The target is an ECF-subfamily RNA polymerase sigma-70 factor from Nocardioides, possibly just one domain of it.

Target sequence: MSPAVDESHVALVEALRQLPEAQRRALVLHHIADLSVHAVAAEVGVPEGTIKARLSRGRTALAVLLADPDDRPRGGLQEGASHA

Starting binder sequence: SFEEIYERFKKRLEKEGVSEEDIKRFEEKVEELVESGKDSFEDLLDFFMNFYDEIDNEKLAKFFLKKIRNN

Here is the predicted structure of the unmutated complex.
């Protein structure tokens, strides 16, 4: 069992702040403000394809950032998650 | 537009069970933002992010995480 629930609340805001502004903007507008991809594109002034790419990259980056740091798949972790 | 995004943020707060007091505070701070000449959607977005952090609503955070993880 993981305390991911508590860390997820705090980490969501921190993770969003760590994203490039363009990705953060797209995620918040689409997922939080509930705008369609078309509406986000119109609001931001870029093609829909650009918004789709920003959403995809932003969701992927958030998934990594919101994973427990000790559980994230990264090489060179000295705690030895992979030393065995 | 700014007004459309503002209404959507407010609707989201209501939907997630944010208190009426906090929603009123959100409204008041947005009015202050506009009065100061910060009426771009970027200003609203940045303010919403800061406000979201202030309300410390675990249910809201879990809901947004679920929406972000689901396509």

Every structure and every effect on binding here is computed, not measured, and reflects how a structure prediction model judges the interface.

What happens when the starting binder takes R8W + L45D + L65Y, in helices 1, 3 and 4?

Result: Predicted affinity decreases, and the model cannot place the candidate reliably. Originally, R8 hydrogen-bonds to the backbone of target D34, L45 lies against target R25 and V28, and L65 touches target L66. Burying aspartate's charge beside a valine is one plausible cost.

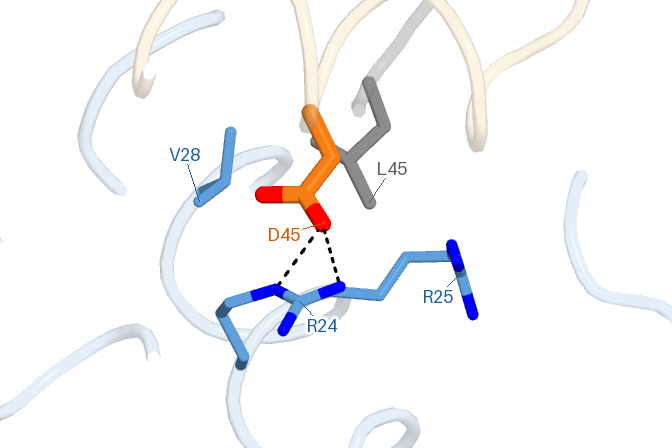
L45D near target R24, R25 and V28, with the old side chain gray, the new one orange and target residues blue. Only one of the repeated predictions is pictured each time, with dashes for its possible hydrogen bonds; the discussion ignores those that don't recur across predictions.

How does F64E + N70A fare, in helix 4 and the loop beyond it?

Result: It comes out behind the start in the prediction, with no dependable binding position. N70 has no steady partner, whereas F64 rests on target L12 and I32. That greasy surface probably suits a charged glutamate poorly.

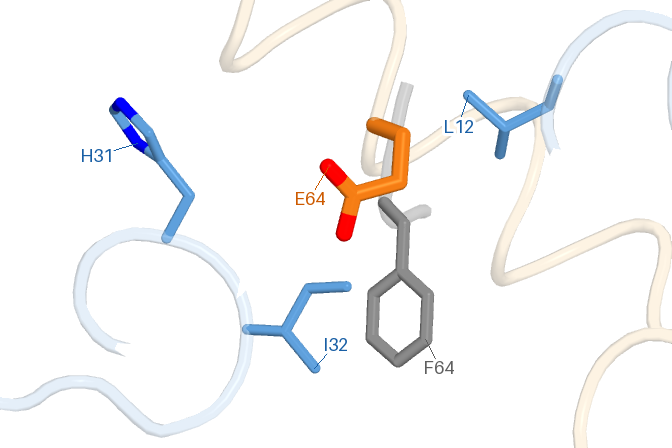
F64E beside target L12, H31 and I32.

What about R12M + F48G, in helices 1 and 3?

Result: The predicted effect is negative, and the complex becomes uncertain. Both original residues meet target I32, R12 also hydrogen-bonding to its backbone. Methionine's side chain cannot donate that bond, and glycine offers nothing in place of the ring, so I32 may lose two partners.

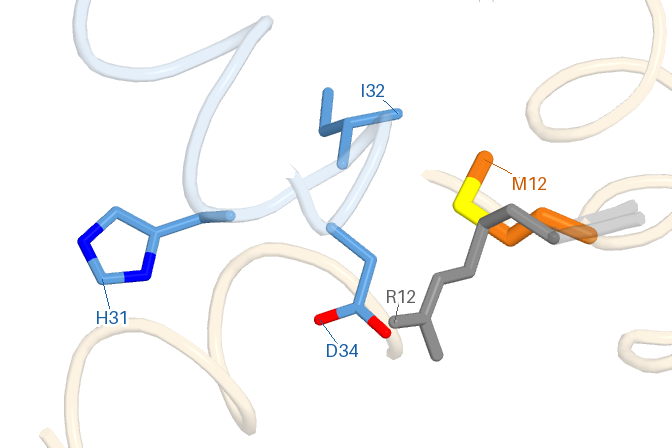
R12M with target H31, I32 and D34.

Where does Y52V + A61L + F64M, in helices 3 and 4, leave the binder?

Result: The modelled interaction gets stronger, making this the best design so far. V52 gives up tyrosine's contacts with target L12 and V13, but the larger L61 reaches target H9, and flexible M64 keeps nonpolar contact with target L12 and I32. Elsewhere, binder R12 gains a salt bridge to target D34, while contacts with target R59 disappear. No single replacement can take the credit.

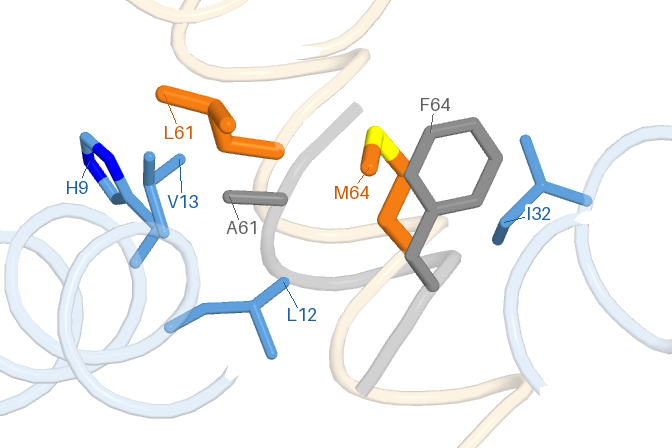
F64M and A61L among target H9, L12, V13 and I32.

On this new background, what does R12K + F41S do in helices 1 and 3?

Result: The candidate is less likely to bind, by the model. Lysine keeps the salt bridge to target D34 but loses arginine's hydrogen bond to the target I32 backbone. S41 engages target E43 but leaves target L29 and V44, which phenylalanine also covers.

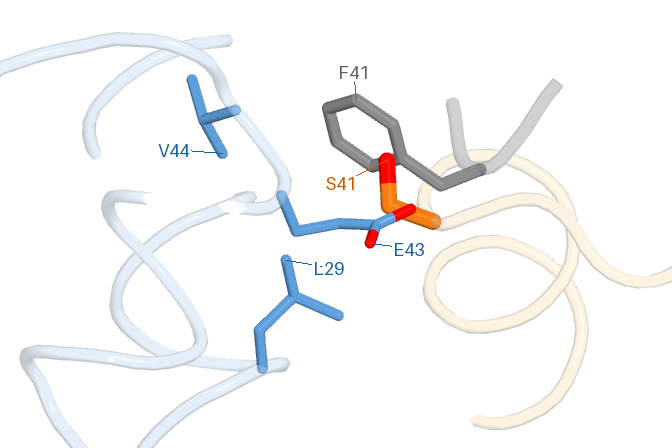
F41S facing target L29, E43 and V44.

And if R12K is paired instead with a helix 4 replacement, as R12K + L65M?

Result: The modelled interaction gets weaker. M65 retains target L66 but loses target L12, and K12 again misses the backbone bond. Two setbacks sharing R12K suggest that arginine's branched hydrogen-bonding head matters beyond its charge, although neither isolates it.

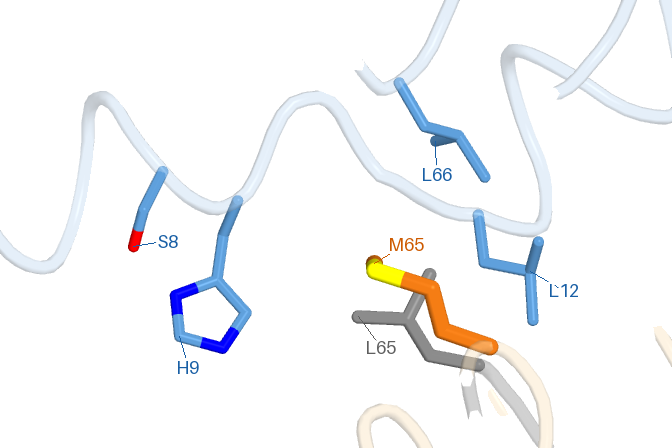
L65M near target S8, H9, L12 and L66.

What follows from I5N + L45Q + D53I, in helices 1 and 3?

Result: Predicted affinity decreases sharply, and no reliable arrangement emerges. In the best design so far, I5 and L45 both cover target L29, and D53 forms a salt bridge with target R17. The likely trouble is that polar amides replace nonpolar packing while isoleucine removes a useful charge.

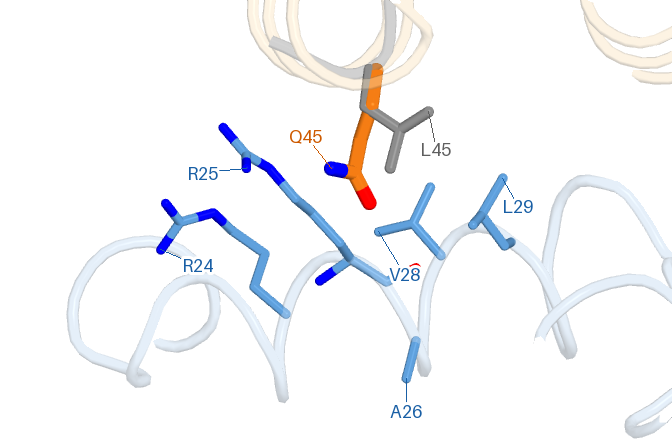
L45Q laid onto the earlier design's pose, with target R24, R25, A26, V28 and L29.

How does the model judge F9L + E42K + L65Y, in helices 1, 3 and 4?

Result: It comes out ahead in the prediction and becomes the best design so far. L9 keeps target A33 but releases target V28, which binder F48 picks up. Y65 spans target S8 and L66, a mixed surface that may suit a ring with a polar tip. K42 puts a positive charge beside target R25, so its contacts do not explain the gain. L65Y also appeared in the first candidate, a reminder that a group's outcome need not describe each member.

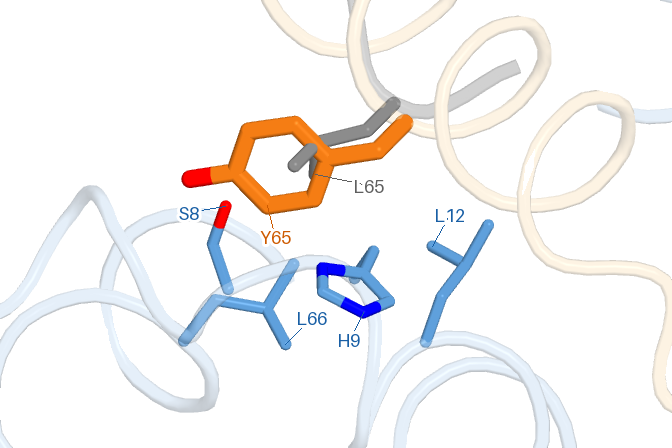
L65Y alongside target S8, H9, L12 and L66.

Building on that, what is the effect of S1F + L61M + R69K, at the N-terminus and in helix 4?

Result: The predicted effect is strongly negative. F1 touches target L29, L35 and E43 but loses serine's backbone hydrogen bond to E43. M61 settles against target H9 and V13, while K69 drops arginine's contact with target A63. Binder I5 and K62 also lose contacts, so added hydrophobic packing is no guarantee of improvement.

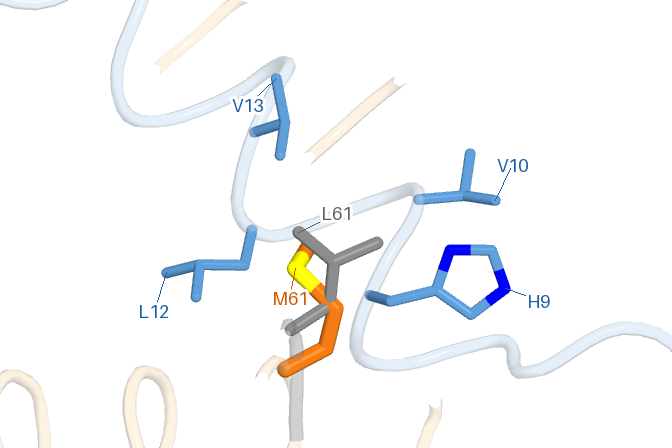
L61M with target H9, V10, L12 and V13.

What if helix 3 takes K42H + L45M + M49F?

Result: The modelled interaction gets much weaker. H42 trades the like-charge pairing with target R25 for a hydrogen bond to target E21, M45 shifts from target R25 to V28, and F49 leaves target V13 for R24 and V28. Binder D46 loses its salt bridge to target R25. Crowding is possible, but these contacts do not account for so large a drop.

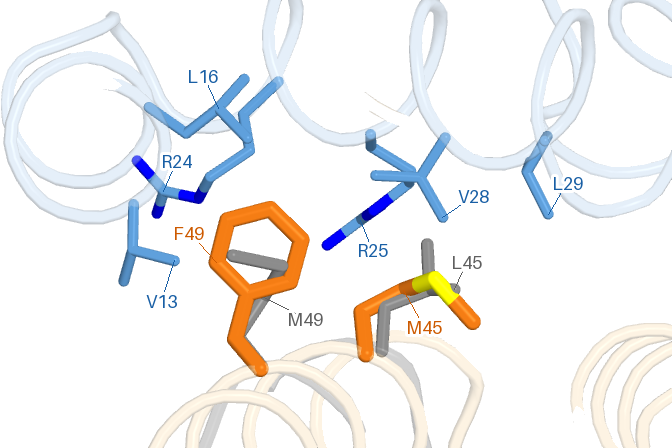
M49F and L45M against target V13, L16, R24, R25, V28 and L29.

How does K42P + K62A + M64Q, in helices 3 and 4, compare?

Result: It falls far behind in the prediction, its placement unclear. Proline may distort the helix near target R25, and alanine is probably too short to keep K62's contact with target H9. Glutamine, like glutamate earlier, offers a polar group where M64 meets target L12 and I32.

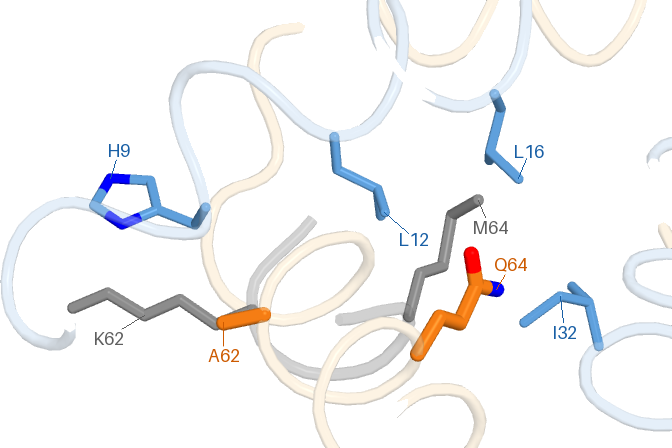
M64Q and K62A laid onto the earlier design's pose, with target H9, L12, L16 and I32.

What comes of F48V + M49F + Y65F, in the same two helices?

Result: Binding is far less likely, by the model, which finds no trustworthy complex. Valine shrinks the side chain covering target V28 and I32, F49 brings a rigid ring to methionine's place on target V13 and L16, and F65 lacks the hydroxyl of the tyrosine that touches target S8. Both candidates containing M49F fare badly, making it a suspect.

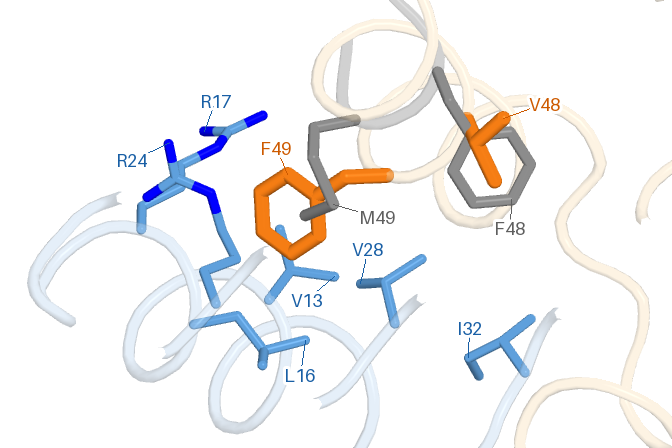
M49F and F48V near target V13, L16, R17, R24, V28 and I32.

What does M64F + K67P do within helix 4?

Result: Predicted affinity decreases steeply, and the binder's position is unresolved. F64 restores a residue that fits target L12 and I32 in the starting design. Proline seems the likelier culprit, since it removes the lysine lying against target H31 and interrupts helical hydrogen bonding.

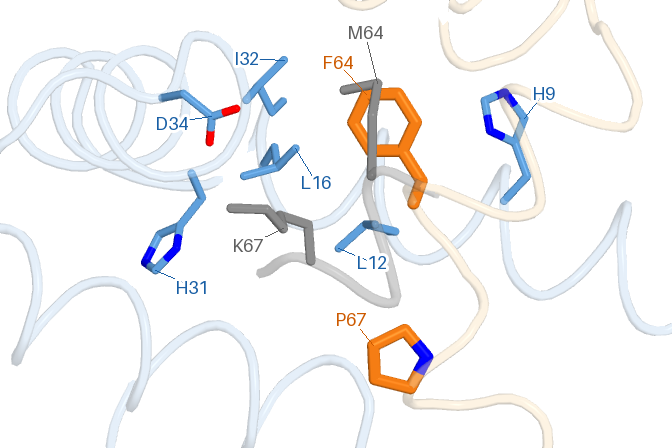
M64F and K67P with target H9, L12, L16, H31, I32 and D34.

How about F41S + L45V, in helix 3?

Result: Predicted affinity increases, and this becomes the best design so far. S41 exchanges phenylalanine's contact with target V44 for a hydrogen bond to target R25 and contact with target E43. Compact, nonpolar V45 keeps target R25 and L29 and adds V28. Binder K42 now lies against target E21, its charge no longer close to that of R25. F41S was part of a setback alongside R12K, so its value may depend on the surrounding sequence.

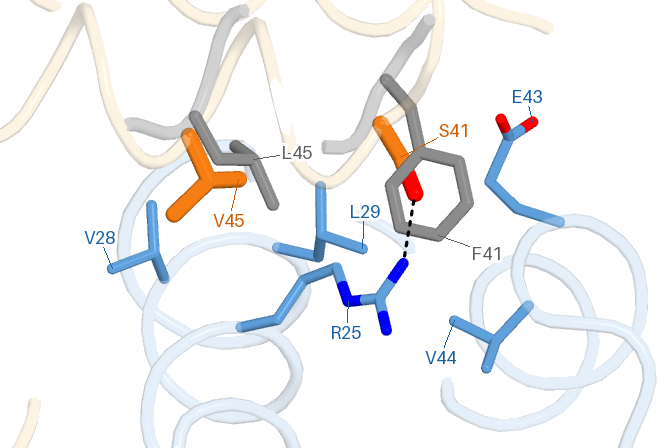
L45V and F41S facing target R25, V28, L29, E43 and V44.

From there, what changes with E7F + M49V + D53G, in helices 1 and 3?

Result: Predicted affinity is about the same, and the replacements are not kept. Neither residue at position 7 steadily meets the target. V49 holds target L16 and swaps V13 for R24. G53 loses the salt bridge to target R17, suggesting that this bridge is dispensable or offset by a new one between binder D46 and target R24.

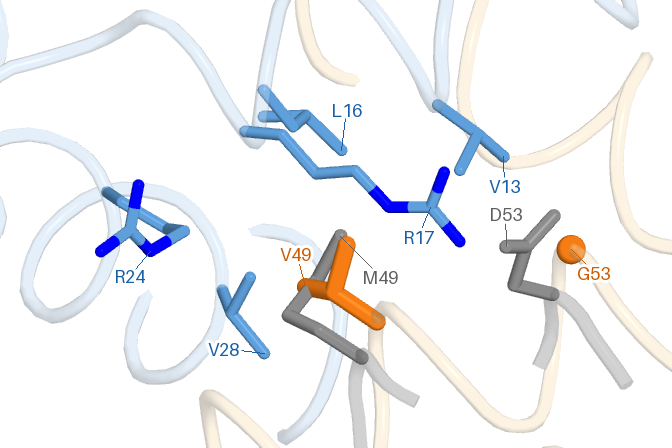
M49V and D53G beside target V13, L16, R17, R24 and V28.

Where does M49L + D53E + K67R land, in helices 3 and 4?

Result: It comes out roughly level in the prediction and is set aside. L49 stays on target L16, and E53 preserves the bridge to target R17 but approaches the negative target E14. R67 adds a hydrogen bond to the target H31 backbone and a salt bridge to target D34, yet the candidate shows no net benefit.

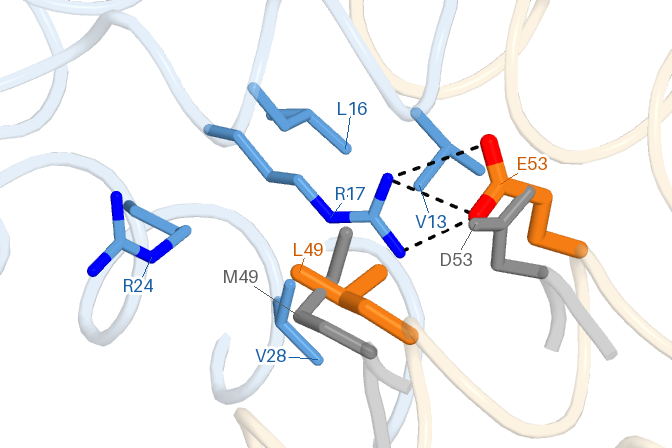
M49L and D53E with target V13, L16, R17, R24 and V28.

What happens with Y65L + R69L + N70L, in helix 4 and the adjoining loop?

Result: The modelled interaction hardly changes, so the best design so far stands. L65 keeps target S8 and L12 while trading L66 for H9. L69 meets target L62 and A63 in place of L66, and position 70 still has no steady partner. One set of packing contacts apparently substitutes for another.

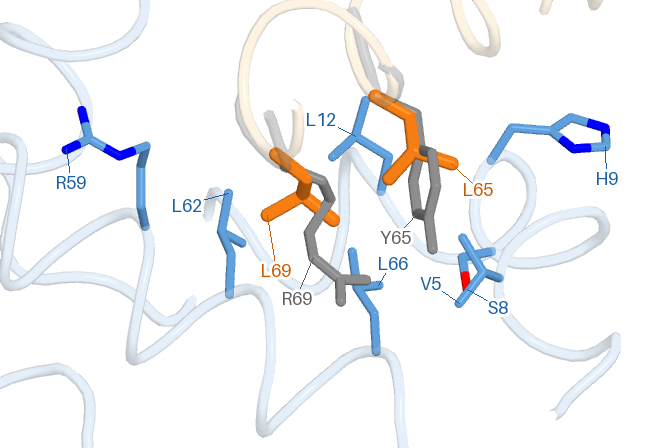
Y65L and R69L among target V5, S8, H9, L12, R59, L62 and L66.

The best design overall carries F9L + F41S + E42K + L45V + Y52V + A61L + F64M + L65Y. It comes out far ahead of the start in the prediction, with a confidently modelled interface.

Final binder sequence: SFEEIYERLKKRLEKEGVSEEDIKRFEEKVEELVESGKDSSKDLVDFFMNFVDEIDNEKLLKFMYKKIRNN

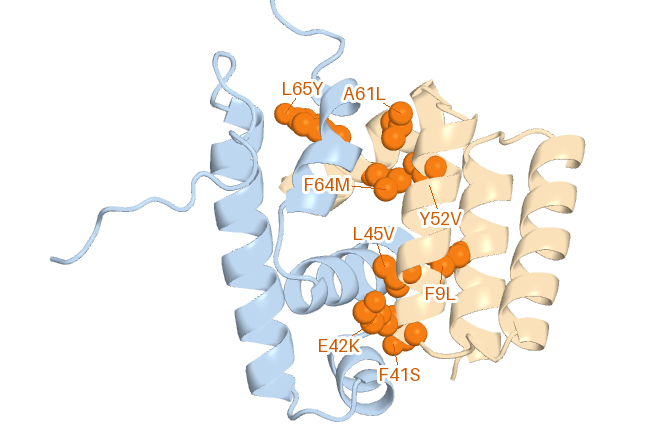
The whole final complex, with the target pale blue, the binder pale orange and side chains that differ from the start as orange spheres.

Against this target, the predictions favor nonpolar cover from binder helices 3 and 4: valine at 45 on target V28 and L29, phenylalanine at 48 on target V28 and I32, methionine at 64 on target L12 and I32, and isoleucine at 68 among target L16, L27, H31 and I32. Binder position 49 accepts methionine, leucine or valine against target L16, position 65 accepts tyrosine or leucine, and leucine at 61 meets target H9.

Around that core, they favor hydrogen bonds from binder R12 to the target I32 backbone, from the binder S1 backbone to target E43 and, alongside V45, from binder S41 to target R25. They disfavor candidates with charged or polar residues at 45 or 64, small ones at 48, phenylalanine at 49, lysine at 12, or proline in the contacting helices. Because the replacements come in groups, each preference remains an inference.